User: The target is thioredoxin-dependent peroxiredoxin from Thermoproteaceae.

Target sequence: MVREGELAPDFEAVAHDGSRVRLSDLRGKWVVLYFFPKAFTPGCTREARSFSAEWGEFRKMGVEVMGVSRDDPATLARFAEAEGAGFKFISDQDGSVAKAYGVLGMLGMADRVTFVIDPEGKVAGVVKGFSVRPDQHPEAALRVVTQRARQQ

Starting nanobody: EVQLVESGGGLVQPGGSLRLSCAASGFSLSSIYGIGWVRRAPGKGEELVAYLNRLLGITDYADSVKGRFTISADISKNTAYLQMNSLRVEDTAVYYCAKAAGLIPNDFDHWGQGTLVTVSS

Here is the predicted structure of the unmutated complex.
Amino acid sequence: MVREGELAPDFEAVAHDGSRVRLSDLRGKWVVLYFFPKAFTPGCTREARSFSAEWGEFRKMGVEVMGVSRDDPATLARFAEAEGAGFKFISDQDGSVAKAYGVLGMLGMADRVTFVIDPEGKVAGVVKGFSVRPDQHPEAALRVVTQRARQQ
Amino acid sequence: EVQLVESGGGLVQPGGSLRLSCAASGFSLSSIYGIGWVRRAPGKGEELVAYLNRLLGITDYADSVKGRFTISADISKNTAYLQMNSLRVEDTAVYYCAKAAGLIPNDFDHWGQGTLVTVSS
């Protein structure tokens, strides 16, 4: 699994809205890249809903938020609409992005892991573990951004 | 009241075998979506090593234990098991049994207190 201090693996993938996203194009911005197992399941729904609720704070700080799962773009588009998400969902159907980050887990699903990536493309923090509830990922990620920005 | 109680941990030499048990109470293993074994080692974090989906009759394992560990359940005893063969020093951890909240393997709502496995010569 990618660790704090390492360069976040680059990728190019299709988002839920049909747009193409390349991580390296986001240099200069903080990026919160959160992996989740499957759209429309209880934990993933709570997580997406919590990120949507915090979206205003992330936008105010100039932070990009993206959710990543192996669901297809059409499924993620429905999920984004259902949960009121203003951020992009990345469709990682072949699991190559999850594999590059070392978070491709059981039954071929991505593990619930959030990477906070700094403006230089380095991992500044990782939120993971079964003791961290799905709805706690956004506030934990926001704390990493806030703390790391102040250290600069 | 849902409870899970692990047992069967201990000290074992590299290459040895050990079988962990997870006794369930407050629910039937026949009535749940799945059960998993999660291990936690100092400085290494948490790893889901084995998962059994009872409704679909499927199993999966972490690459680190594939071919060495086998998850199973005995419905008549309401007990799940983790058979651990060809144990290595890196398998040293506290092993937890966990009840799945639904059909996905990384969403657990109840946990046991854990049983320690130490692999050392």

Advisor: All structures and binding outcomes here are computed rather than measured, and reflect how a structure prediction model judges each variant's interface.

User: Numbering each chain sequentially, what does P105L in the nanobody's CDR3 do?

Advisor: Predicted affinity falls sharply. In the starting design, P105 rests against the target's M106 and L107, but with leucine the model finds no reliable way to dock the nanobody. Leucine is also hydrophobic, so proline's compact ring, or the bend it imposes on the loop, probably matters. The starting design stays.

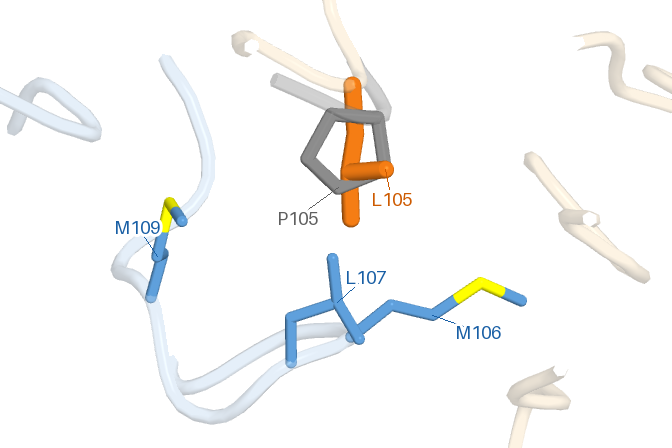
P105L is shown with the old side chain in gray, the new one in orange, and target residues M106, L107 and M109 in blue. Each close-up shows one of several predicted models, with close polar atoms joined by dashes; the discussion ignores those that don't recur across predictions.

User: What about an aromatic residue there, P105Y?

Advisor: This mutant is also far less likely to bind, by the model. Proline's fit against target M106 and L107 gives way to an uncertain placement. Tyrosine is much bulkier and does not constrain the backbone as proline does, and either could be the cause.

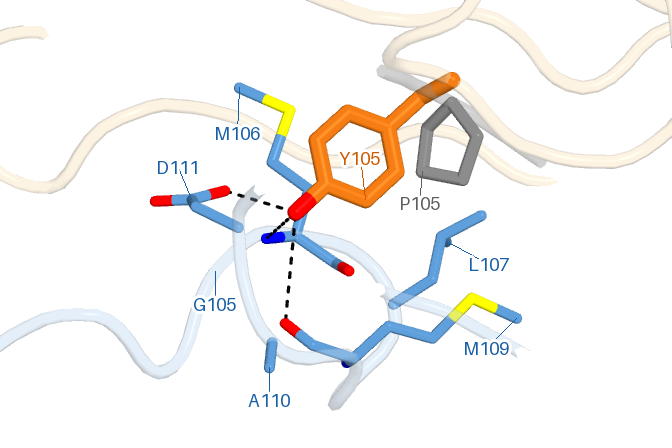
P105Y is shown beside target residues including M106, L107 and M109.

User: How does Y51N in CDR2 fare?

Advisor: It is predicted to bind much more weakly than the starting design. Y51 lies against the target's L107, a natural pairing of aromatic ring and nonpolar side chain. Short, polar asparagine probably cannot cover that leucine, and the model no longer settles on a binding arrangement.

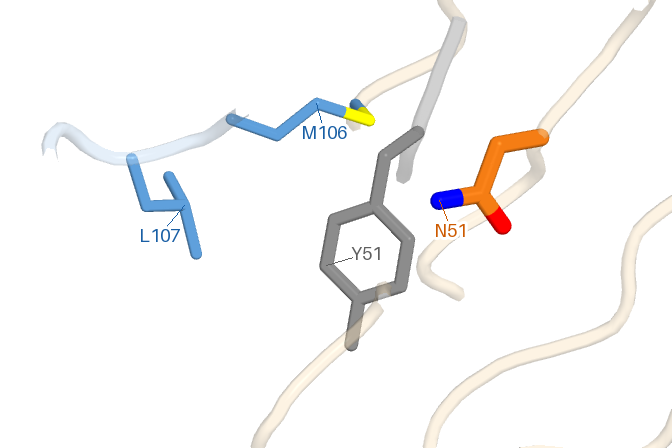
Y51N appears with target residues M106 and L107.

User: And L56K, also in CDR2?

Advisor: Predicted affinity rises, and this mutant becomes the best design so far. Neither leucine nor lysine keeps a consistent contact with the target, so the contacts do not explain the gain. A charged side chain may simply suit a position outside the interface better.

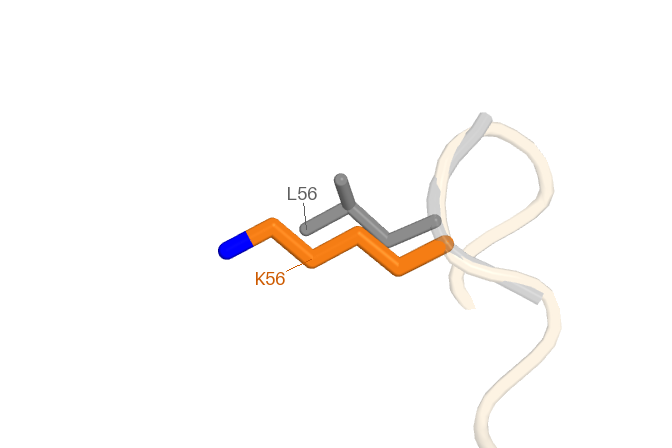
L56K is shown with no target residue close enough to be drawn.

User: With K56 carried forward, what does N106K in CDR3 do?

Advisor: The change is predicted to be very harmful and is dropped. In the best design so far, the nanobody's N106 sits against the target's P37, whereas the lysine mutant has no dependable docked position. A long, positive side chain may be hard to fit here, particularly with the target's R112 nearby.

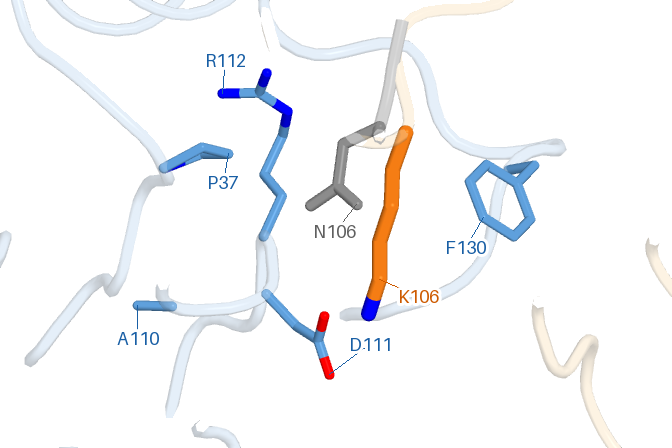
N106K is laid onto the earlier design's pose, with target residues including P37, R112 and F130.

User: What happens with A101E in the same loop?

Advisor: This mutant is predicted to bind far more tightly and becomes the best design so far. Alanine has no lasting contact with the target, while glutamate reaches R46 on a target helix and forms a salt bridge. That charge pairing is the likeliest source of the gain. Elsewhere, the nanobody's I58 comes to rest on target L107, while I104 loses its contact with target P37 and P105 loses its contact with target M106.

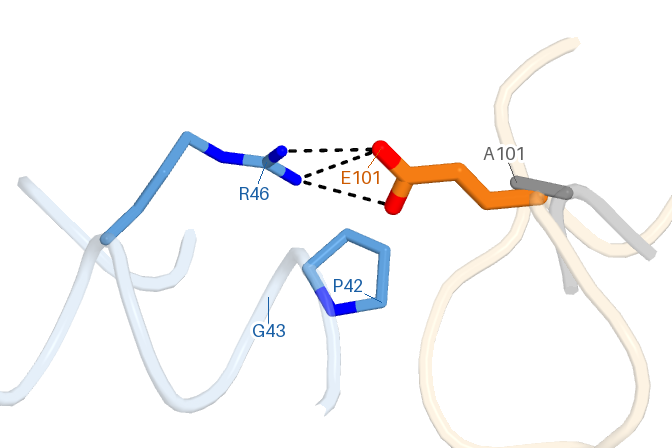
A101E is shown with target residues P42, G43 and R46.

User: Building on L56K+A101E, how does D107W in CDR3 compare?

Advisor: Predicted affinity is about the same. The nanobody's D107 forms a salt bridge with target R112, and tryptophan trades it for packing against target R46, R133 and P134.

Other nanobody residues adjust too. I104 meets target L107, W111 meets target S131, and V38 leaves target F130, while N106 swaps its contact with target P37 for a hydrogen bond to R112. The gains and losses plausibly cancel, and D107 is kept.

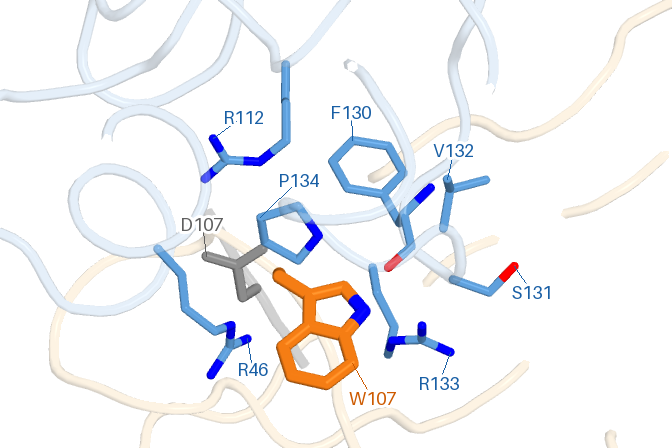
D107W appears among target residues including R46, R112, R133 and P134.

User: What does T59F in CDR2 do?

Advisor: It is predicted to be harmless but brings no clear benefit, so it is not carried forward. Threonine makes no persistent contact, and phenylalanine only grazes the target's L107. The ring probably buries too little surface to matter.

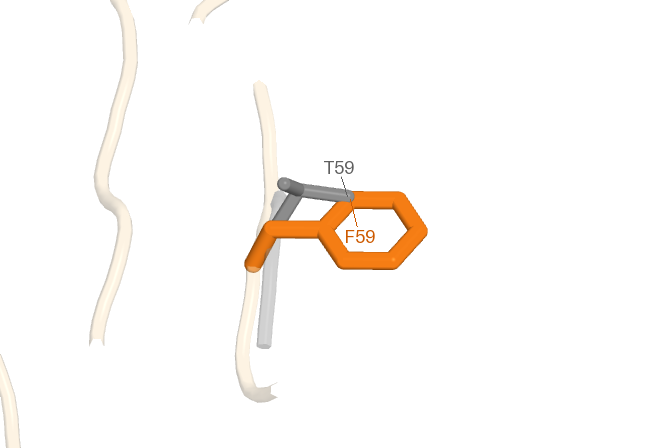
T59F is shown without target residues, none being near enough to draw.

User: And A50Y, in the framework next to CDR2?

Advisor: By the model, this mutant is less likely to bind than the best design so far. Alanine just brushes the target's M106, and tyrosine does no more despite its size. The nanobody's I104 regains contact with target P37, so the contacts give no clear reason for the decline. The large ring may disturb neighbouring nanobody residues.

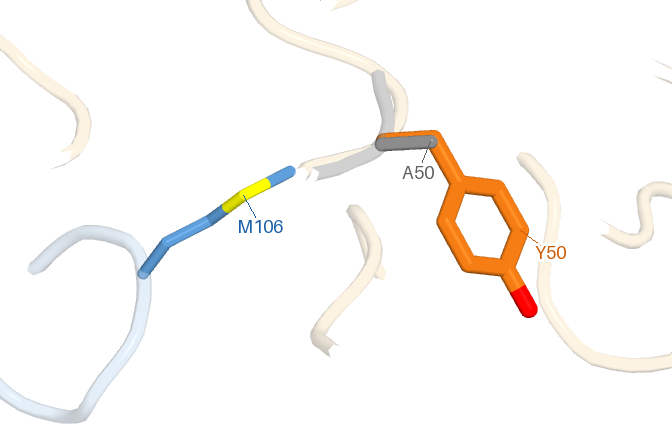
A50Y is shown next to target residue M106.

User: Back in CDR3, what about a charged residue, P105K?

Advisor: Predicted affinity drops steeply. P105 leans on the target's L107 in the best design so far, and with lysine the complex cannot be modelled with confidence. Aliphatic, aromatic and charged replacements all fare badly, which suggests that proline's particular shape is what suits this spot.

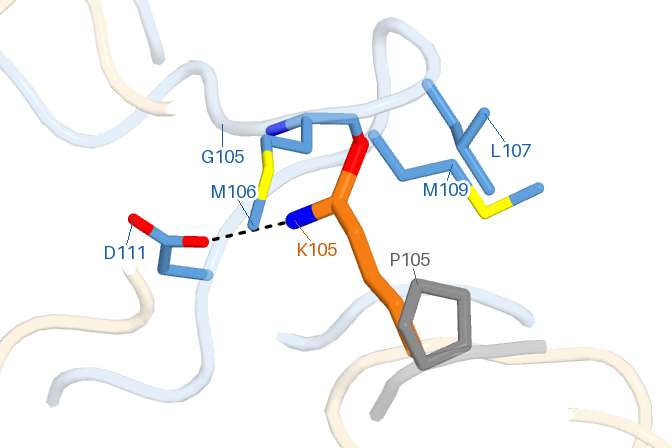
P105K appears with target residues including M106, L107 and M109.

User: How does F108A in CDR3 turn out?

Advisor: It is predicted to bind far more weakly, so F108 stays. Both phenylalanine and alanine contact the target's F130, but a methyl group offers much less surface than an aromatic ring, which probably explains the loss. The nanobody's I104 picks up target P37, and N106 leaves P37 and hydrogen bonds to target D111, without making up the difference. A contact can survive while much of its apparent value disappears.

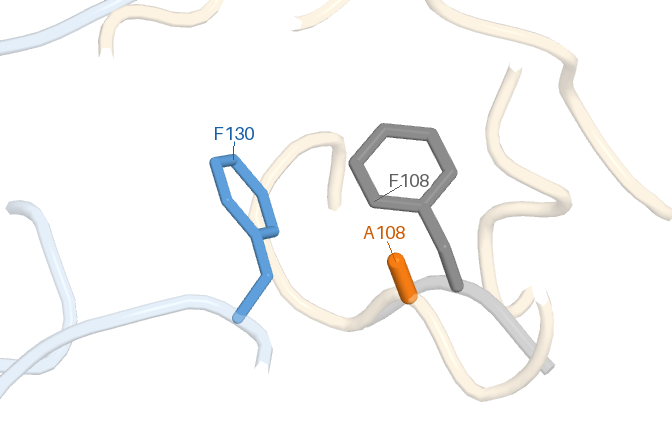
F108A is shown with target residue F130.

User: What about Y51S in CDR2?

Advisor: The model makes this mutant much less likely to bind. Tyrosine's contact with target L107 gives way to no convincing docked structure. Serine keeps a hydroxyl group yet fares as badly as asparagine, pointing to the ring as the useful part of Y51.

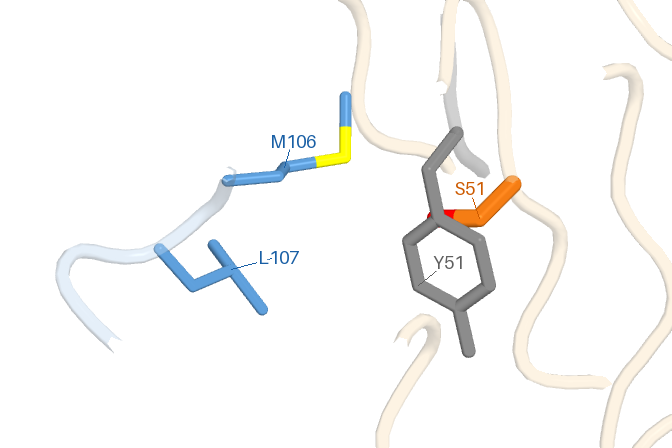
Y51S appears beside target residues M106 and L107.

User: What does N106A in CDR3 do?

Advisor: This change is predicted to be helpful, and it joins L56K+A101E in the best design so far. Asparagine presses against the target's P37, while alanine only skims it. Meanwhile, the nanobody's I104 recovers its contact with P37, and P105 again meets target M106. A smaller side chain may let its neighbours settle closer, which also fits the poor result with lysine.

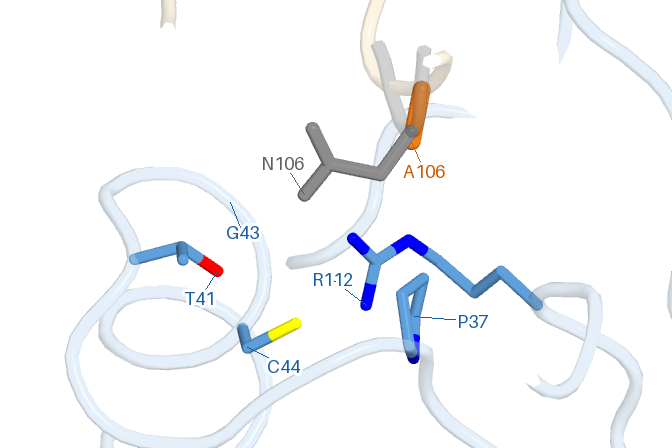
N106A is shown with target residues including P37, T41 and R112.

User: On that background, how does the framework change A50L fare?

Advisor: Predicted affinity falls a long way, and A50 is kept. Alanine makes only glancing contact with the target's M106, and with leucine the nanobody's placement becomes unreliable. Both larger residues tried here do worse than alanine, suggesting limited room, although size alone does not explain why leucine fares worse than tyrosine.

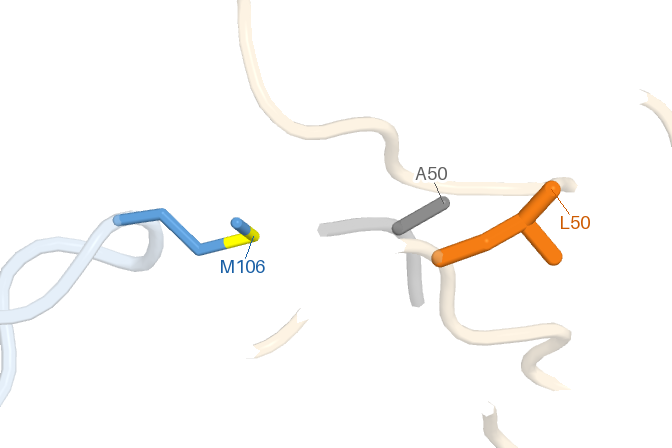
A50L appears next to target residue M106.

User: And I58T in CDR2?

Advisor: It is predicted to be strongly harmful and is not kept. I58 lies against the target's L107, whereas the smaller, more polar threonine holds no stable contact. The nanobody's D60 also loses its hydrogen bond to the L107 backbone, and P105 leaves target M106, although framework E46 gains a contact with target G129. Isoleucine seems to support the wider arrangement around L107.

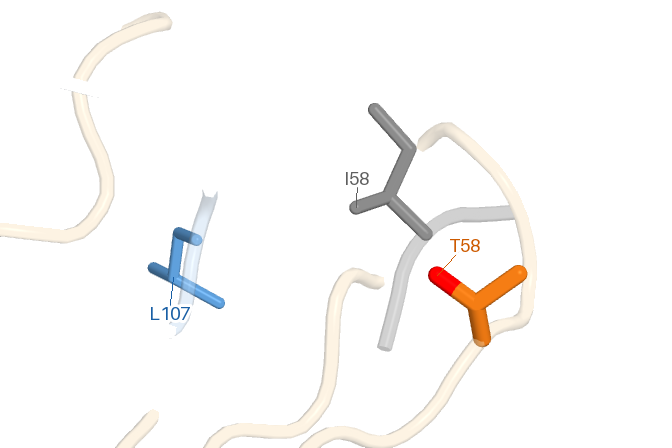
I58T is shown with target residue L107.

User: Which design is best overall?

Advisor: It is L56K+A101E+N106A, which is predicted to bind far more tightly than the starting design and has a confidently modelled interface.

Final sequence: EVQLVESGGGLVQPGGSLRLSCAASGFSLSSIYGIGWVRRAPGKGEELVAYLNRLKGITDYADSVKGRFTISADISKNTAYLQMNSLRVEDTAVYYCAKAEGLIPADFDHWGQGTLVTVSS

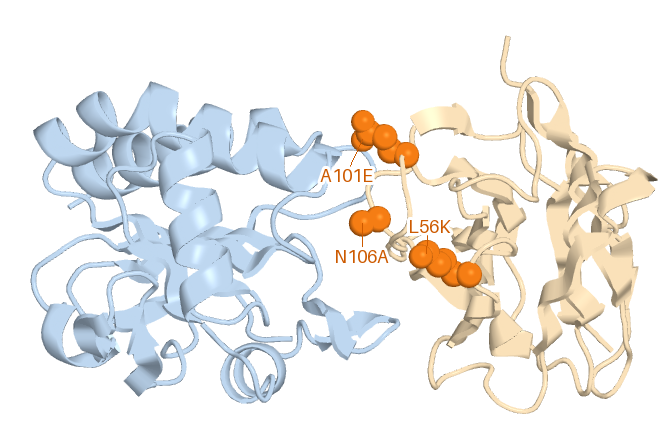
The whole final complex is shown with the target in pale blue, the nanobody in pale orange, and the side chains changed by L56K+A101E+N106A as orange spheres.

User: What does this target want from a binder?

Advisor: The predictions favor close hydrophobic packing on two target patches. Around target M106 and L107, they favor an aromatic ring at nanobody position 51, isoleucine at 58 and proline at 105, with D60 hydrogen bonding to the L107 backbone. Around target F130, they favor the large ring of nanobody F108, accompanied by framework V38, E46, L48 and W111. The nanobody's I104 extends the interface over target P37, T41 and M109. The roles of D60, I104 and those framework residues rest on modelled contacts alone, since no mutant alters them.

Beside these patches, the predictions favor glutamate at nanobody position 101 to pair with target R46. The salt bridge from nanobody D107 to target R112 appears replaceable by tryptophan packing. Alanine is preferred at nanobody positions 50 and 106, and lysine over leucine at 56, while 59 tolerates phenylalanine.

By the model, the changes to avoid in the nanobody are replacing P105, trading Y51, I58 or F108 for smaller or more polar side chains, and adding bulk at 50 or 106.